Student: The target is the DUF2505 domain-containing protein from a Myxococcales bacterium, and the binder is a minibinder of 93 residues.
Target sequence: MASVTFKFKQDVETVYAFVSDPDAVRKRSEAFGDRDIRIEVSEAGGTKTVTNTRLVTADVPGFMKKLFNPTNTVVDKKAWRDEGGKKVGRLDVDVQGTPTELHGTITIAPAASGCTYTVEFKGTAKVPLIGKKIEAYVEEQSEKGMREEYEYNQQQLDARG
Starting binder: SDVAEVTKDIGGKDNPYTVRLDSKMRPTSVTKNGVTYEFDVDPDSDDDDMALRLLKKIRRLLGLSKKDFKRLLKAVARAVLKQQLRKAFRGAQ

Modelled complex:
Amino acid sequence: MASVTFKFKQDVETVYAFVSDPDAVRKRSEAFGDRDIRIEVSEAGGTKTVTNTRLVTADVPGFMKKLFNPTNTVVDKKAWRDEGGKKVGRLDVDVQGTPTELHGTITIAPAASGCTYTVEFKGTAKVPLIGKKIEAYVEEQSEKGMREEYEYNQQQLDARG
Amino acid sequence: SDVAEVTKDIGGKDNPYTVRLDSKMRPTSVTKNGVTYEFDVDPDSDDDDMALRLLKKIRRLLGLSKKDFKRLLKAVARAVLKQQLRKAFRGAQ
């Protein structure tokens, strides 16, 4: 189980509206170079679910392409609800073609100024006994990716005033 | 510059060296015993074989045995895995 907290300058409602907006989700994936992006949004029973399915490409040297598929389909699902002045999201990410998943909870909560964006998460492997080292890499690299995304989101929110 | 990954102590305690990789996993330098050998890597090149050629150049420069060269290749494989995971899970926010 890993945890990371980011601080946004904007309040809970502004950050939530941005991170759960399908147009903003698409533009963020495009900015990071993802392809074939499909965003699905559903709302039922007080839950807003945003699913981002996209093709992610990594640079793999030619001599290693037998070991690593450079392109993977990622299914990223976030199910959001209100919780007493906070927004709480269930996070589930599946990387198709790999043995890895990411699961967790996002909390957007008021702060003295702006809001906090906390992700509590766990990387899991689809093959139990083999997956321990991979899970550590998933969590370590996921935190780095979340920080890159936070920097992008804060910059975009700053540009909107 | 464009250093995306640093792989330290590849040769172990007895023969440590460090390789720096760019975002395309191509070696940009190797450091051993305080001496750094820099490689002229065109950042815009799409030569898919450049990484292997530079790794073979490192093998020659350091006099790596076949066994030691496999250790270098494994270190690069770990760097590739880390990059793939980071990009795949970057949208997890």

Tutor: Structures and outcomes here are all computed; no experiment has yet put any of them to the test.

Student: The first candidate is V76A. V76 sits on the binder's helix 2, with its side chain against target M64. What does the smaller residue do?

Tutor: The candidate is much less likely to bind than the template, by the model, so the template stays as it is. A76 hardly reaches target M64. Binder D48 also loses its hydrogen bond to the backbone of target G62. Alanine is smaller than valine, so a loss of nonpolar contact with M64 probably contributes.

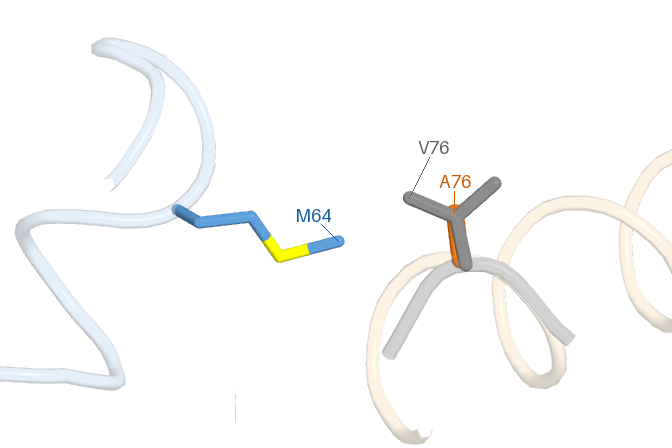
Close-up of V76A on the binder beside target M64, with the old side chain in gray, the new one in orange and the target in blue. The close-ups each come from a single predicted structure, whose polar contacts are dashed; some don't hold up in repeat predictions, and the text doesn't count them.

Student: Next is G91Y. G91 lies in the loop after helix 2, and its backbone hydrogen-bonds to target K78. Can a large aromatic side chain add something here?

Tutor: By the model, this candidate is about as likely to bind as the template, which is kept. Y91 makes no lasting contact with the target, and the backbone bond to K78 is gone. Elsewhere, binder Q84 picks up a hydrogen bond to target N72, while F89 loses its contact with E101. The contacts don't show why the result comes out level.

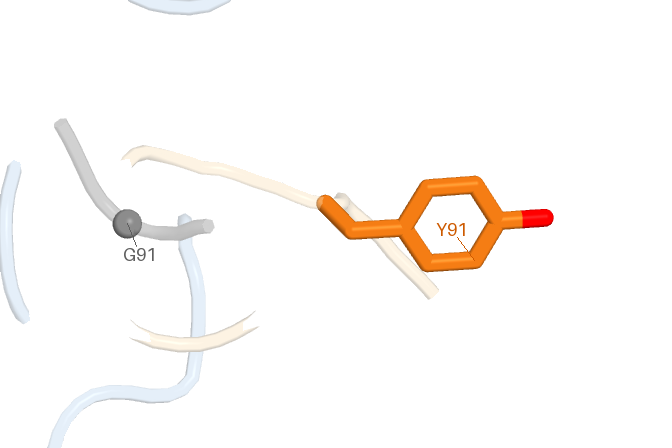
Close-up of G91Y on the binder, where no target residue is close enough to be drawn.

Student: Then Q84L, on helix 2. Q84 lies against target A58 and F68, and its side chain hydrogen-bonds to the backbone of N69. Is it worth trading that bond for a greasy side chain?

Tutor: The trade makes binding neither more nor less likely, by the model, and the template is unchanged. L84 keeps A58 but loses both F68 and the bond to N69. Leucine is nonpolar, which suits A58, but any benefit may be offset by those losses.

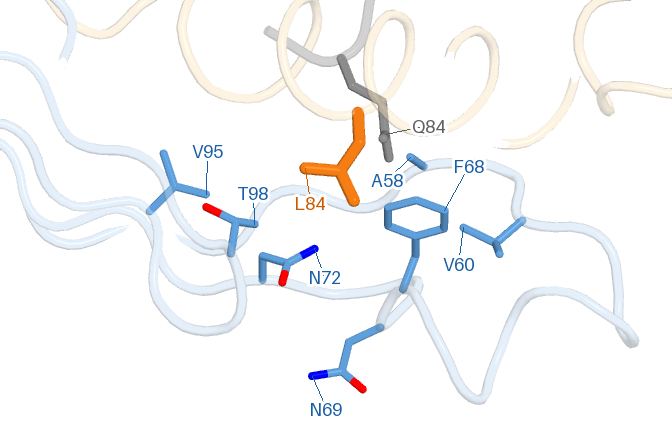
Close-up of Q84L on the binder, with target A58, V60, F68 and N69 among the residues drawn.

Student: Now helix 1, with L52Y. L52 rests against target F63. Would an aromatic partner suit that phenylalanine better?

Tutor: The model sees no real difference in how likely the two are to bind, so the template stands. Y52 still rests against F63. The contact survives the change, which may be why little shifts.

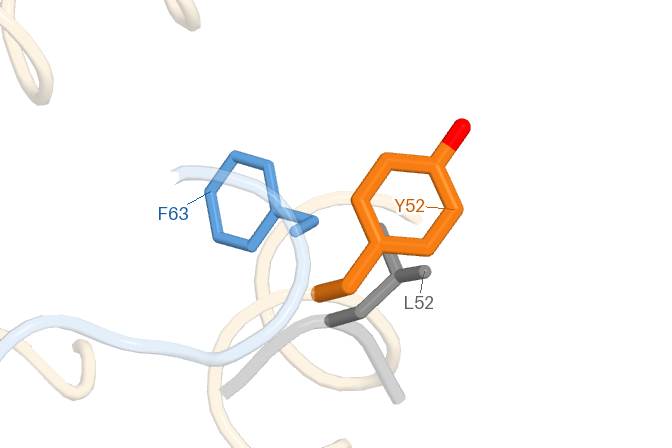
Close-up of L52Y on the binder beside target F63.

Student: The same position again, with L52F. This keeps the ring but drops tyrosine's hydroxyl, and the starting point is still L52 against target F63.

Tutor: Again the candidate is roughly as likely to bind as the template, by the model, and it isn't carried forward. F52 touches F63 just as leucine does. With or without the hydroxyl, an aromatic ring seems to offer no predicted advantage here.

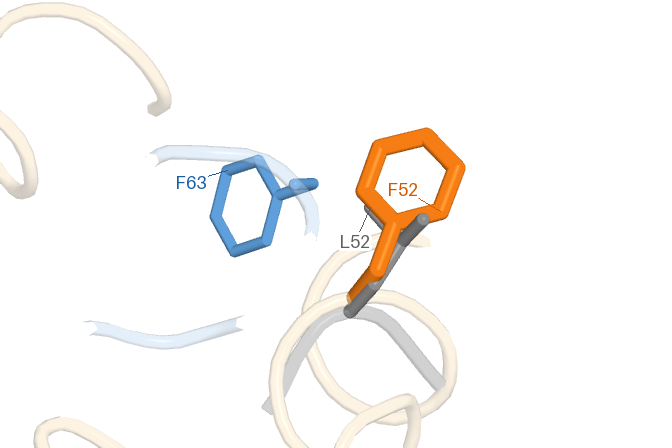
Close-up of L52F on the binder beside target F63.

Student: Back to helix 2 for Q84M. The glutamine being replaced touches target A58 and F68 and bonds to the backbone of N69. Methionine is nonpolar, like leucine, but longer and unbranched.

Tutor: This one is more likely to bind, by the model, and Q84M becomes part of the template. M84 gives up the bond to N69 but touches A58, V60 and F68. Leucine keeps only A58, so methionine's longer nonpolar chain is a likely reason for the difference. Binder R90 and G91 also gain contacts with target E149, and those may help too.

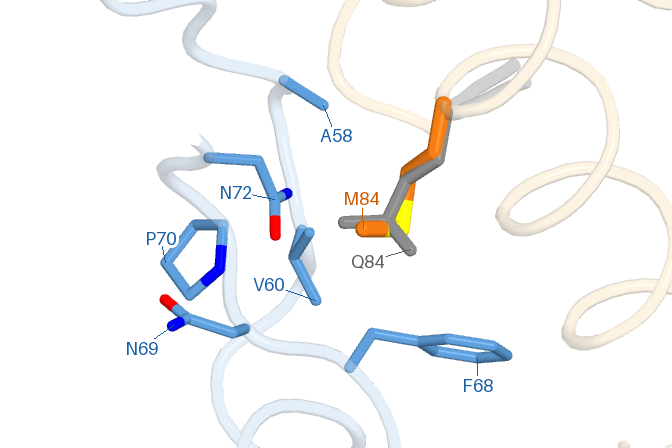
Close-up of Q84M on the binder, with target A58, V60, F68 and N69 among the residues drawn.

Student: With M84 in the template, the next candidate is V80R. V80 is one helical turn before M84 and touches target V60, P61, M64 and F68. Could arginine reach further?

Tutor: It does reach further, yet the candidate is much less likely to bind, by the model, and the template keeps V80. R80 hydrogen-bonds to the backbone of target A58, D59 and N69 and still touches V60, M64 and F68. It loses P61, while neighbouring M84 loses F68. The probable cost is a charged side chain placed among nonpolar residues, which the new hydrogen bonds don't appear to repay.

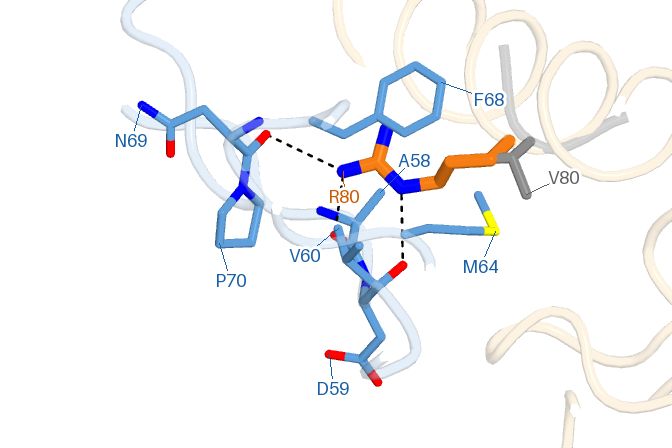
Close-up of V80R on the binder, with target A58, D59, V60, M64 and F68 among the residues drawn.

Student: Position 52 comes up once more, as L52E. Leucine touches target F63, and glutamate brings a negative charge. Does that matter beside a phenylalanine?

Tutor: Apparently not: by the model, the candidate is about as likely to bind as the template, which doesn't change. E52 still touches F63, although D48 swaps its hydrogen bond to the backbone of G62 for simple contact with that residue. Leucine, tyrosine, phenylalanine and glutamate all come out level, so this position seems tolerant of quite different chemistry.

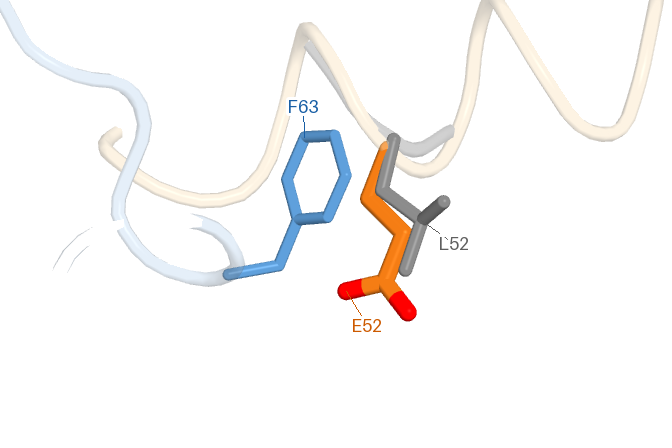
Close-up of L52E on the binder beside target F63.

Student: Next, R90Y in the loop after helix 2. R90 touches target F32, G145 and E149, and forms a salt bridge with E148. What happens when the charge goes but a large side chain remains?

Tutor: The candidate is less likely to bind, by the model, so R90 stays in the template. Y90 touches G145 and E148 but loses F32 and E149. Tyrosine is uncharged at neutral pH and can't replace the salt bridge to E148, which is a likely part of the loss. Nearby, G91 also loses its backbone bond to K78.

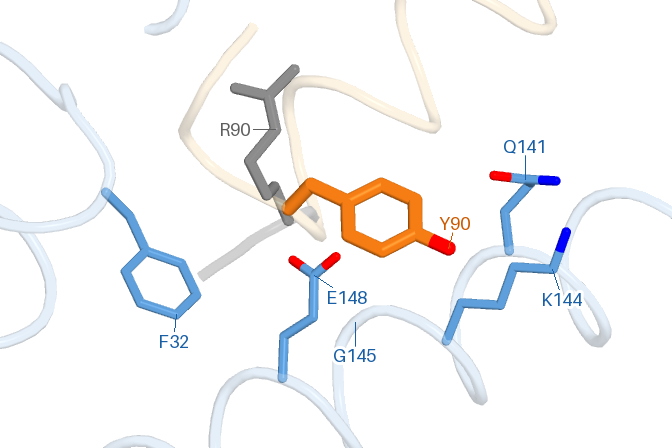
Close-up of R90Y on the binder, with target F32, Q141, K144, G145 and E148.

Student: At the very end of the chain, Q93T. The backbone of Q93 bonds to target K78, and its side chain bonds to the backbone of Y150. It also touches Y117, M146 and E149. Is threonine too short?

Tutor: It seems to be long enough. The model rates the candidate as no more or less likely to bind, and Q93 is retained. T93 still touches Y117, M146 and E149, its side chain hydrogen-bonds to E149, and its backbone bonds to Y117 instead of K78. Threonine is smaller but still polar, which may be how it makes up for the lost bonds.

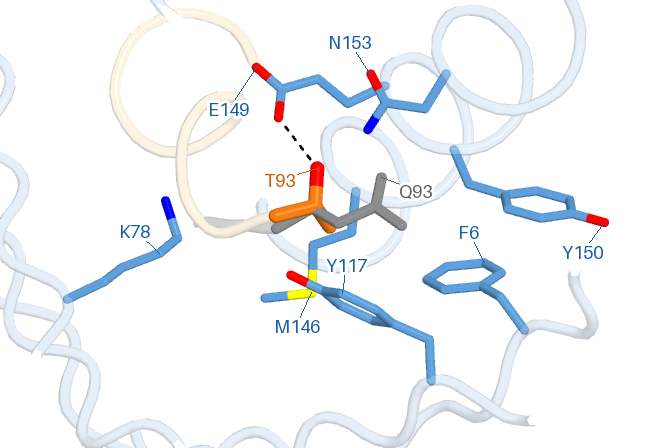
Close-up of Q93T on the binder, with target K78, Y117, M146, E149 and Y150 among the residues drawn.

Student: V80A returns to the middle of helix 2. Valine touches target V60, P61, M64 and F68. Alanine adds no charge, only less bulk.

Tutor: Less bulk still has a price: the candidate is less likely to bind, by the model, though the drop is smaller than with arginine. V80 remains in the template. A80 touches only M64, so the lost nonpolar contact with V60, P61 and F68 is a plausible cause. K87 also loses its salt bridge with target D59.

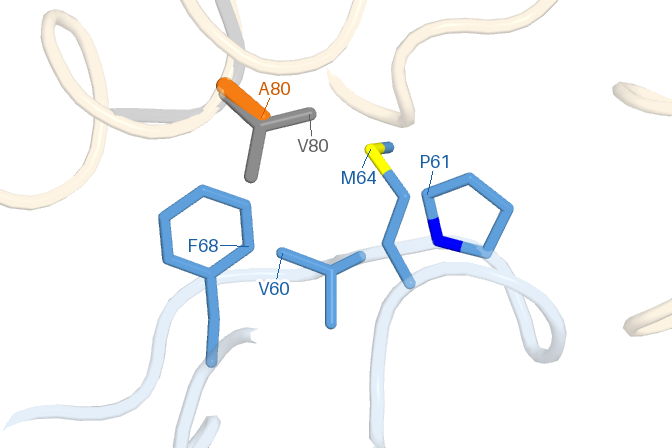
Close-up of V80A on the binder, with target V60, P61, M64 and F68.

Student: G91Y is tried again, now beside M84. In this template the G91 backbone bonds to both target K78 and E149. Does the new background alter the answer?

Tutor: It does. Here the candidate is less likely to bind, by the model, and glycine stays. Y91 now touches target R28, S29, F32, D34, R54 and E149, and hydrogen-bonds to D34. Its backbone keeps K78 but loses E149, while K87 loses its salt bridge with D59. So many new contacts would suggest a gain, and the contacts alone don't explain the drop.

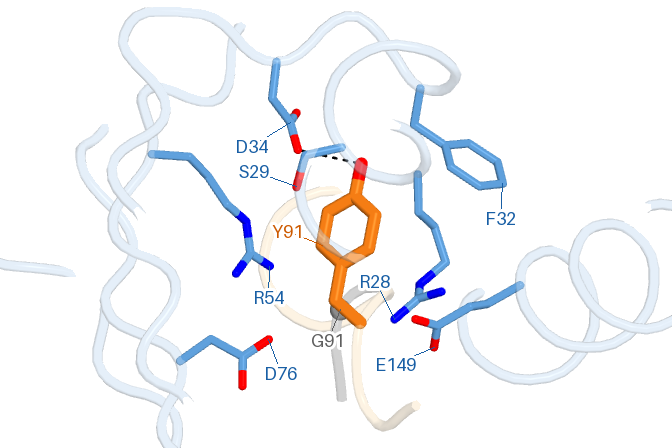
Close-up of G91Y on the binder in the Q84M template, with target R28, F32, D34, R54 and E149 among the residues drawn.

Student: On helix 1, the candidate is L55W. L55 touches target F63, one helical turn after L52. Can a much larger aromatic residue fit?

Tutor: By the model, this candidate is much less likely to bind, and L55 is kept. The predicted complex is too uncertain for its contacts to be read. Tryptophan is far bulkier than leucine, so crowding is a reasonable guess, but no more than that.

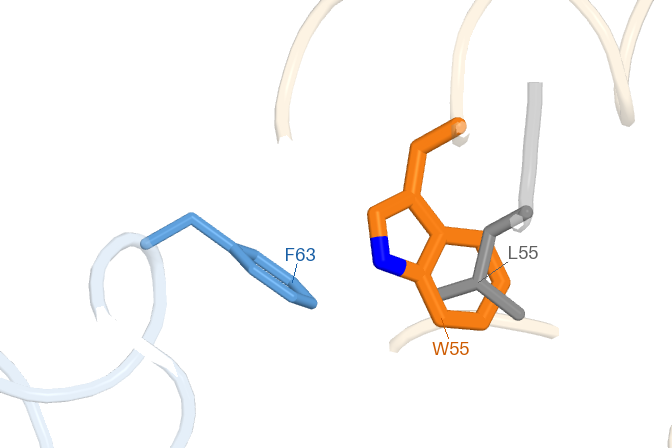
Close-up of L55W on the binder beside target F63.

Student: Now M25F, in the loop ahead of helix 1. M25 touches target P61. Both side chains are nonpolar, but phenylalanine is aromatic.

Tutor: The candidate is more likely to bind, by the model, so M25F joins Q84M in the template. F25 touches both D59 and P61. K24 gives up its contact with D59, and A51 moves from P61 to F63. An aromatic ring often sits well against proline, which may account for part of the gain.

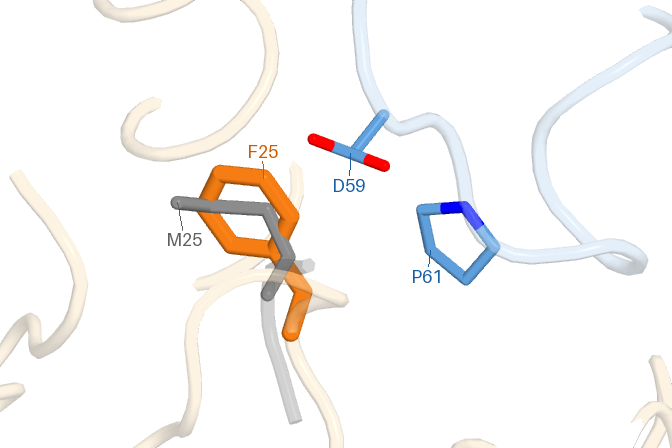
Close-up of M25F on the binder beside target D59 and P61.

Student: With F25 and M84 both in place, Q93R is next. The Q93 backbone bonds to target K78 and E149, and its side chain bonds to the backbone of Y150. It also touches Y117, E149 and Y150. Would a positive charge help near E149?

Tutor: No, the candidate is less likely to bind, by the model, and Q93 stays. R93 settles into no lasting contact with the target, and G91 loses its backbone bond to K78. The lost contacts fit the drop, but they don't show why arginine fails to settle where threonine does.

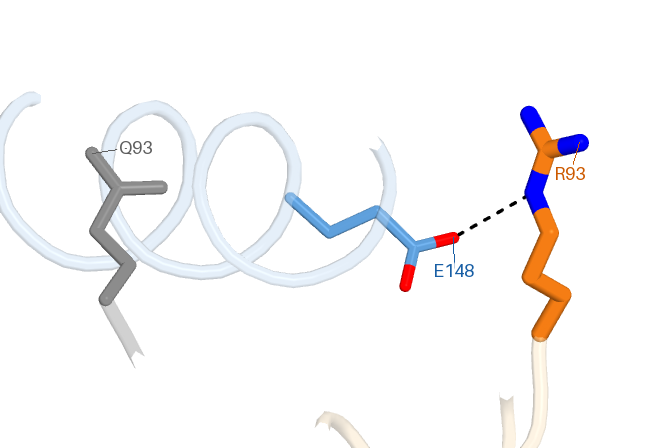
Close-up of Q93R on the binder, with target E148.

Student: Which design is the overall best, then?

Tutor: It is the template carrying Q84M and M25F, and it is much more likely to bind than the starting design, by the model.
Final binder: SDVAEVTKDIGGKDNPYTVRLDSKFRPTSVTKNGVTYEFDVDPDSDDDDMALRLLKKIRRLLGLSKKDFKRLLKAVARAVLKQMLRKAFRGAQ

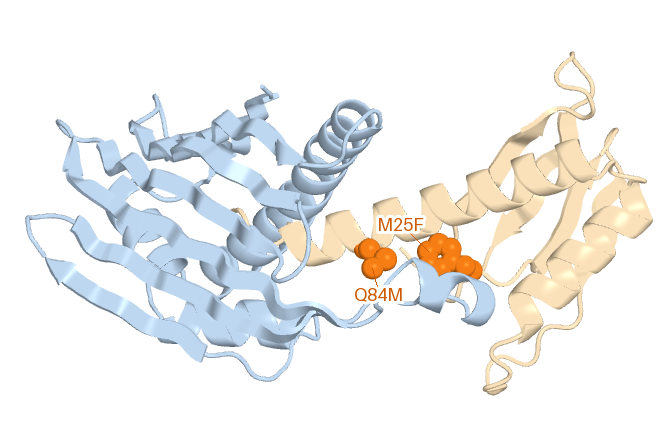
The whole final complex, with the target in pale blue, the binder in pale orange and the side chains that differ from the start as orange spheres.

Student: What does this target want from a binder?

Tutor: The predictions favor a nonpolar strip on helix 2, facing target V60, P61, M64 and F68. V80 is central: alanine loses contact and arginine does worse still. V76 also matters, since alanine there is predicted to be costly. Position 84 favors methionine, while leucine only matches glutamine.

On helix 1, the predictions favor leucine at 55 over tryptophan, the only alternative tried. Position 52 also meets F63 but tolerates leucine, aromatic residues or glutamate. In the loop before it, phenylalanine at 25 is favored over methionine, facing P61 and D59.

After helix 2, a positive charge at 90 suits target E148, and tyrosine is a poor stand-in. Glycine is the safer choice at 91, because tyrosine is level in one template and worse in another. At 93, glutamine or threonine is favored over arginine. F89 touches many target residues, including V93, V95 and L102, but no substitution tests it.

In short, the predictions favor filling the nonpolar patch with side chains of the right size, keeping charge away from position 80, and keeping the arginine that faces E148. They also warn that extra contacts alone don't guarantee a better design, as R80 and Y91 show.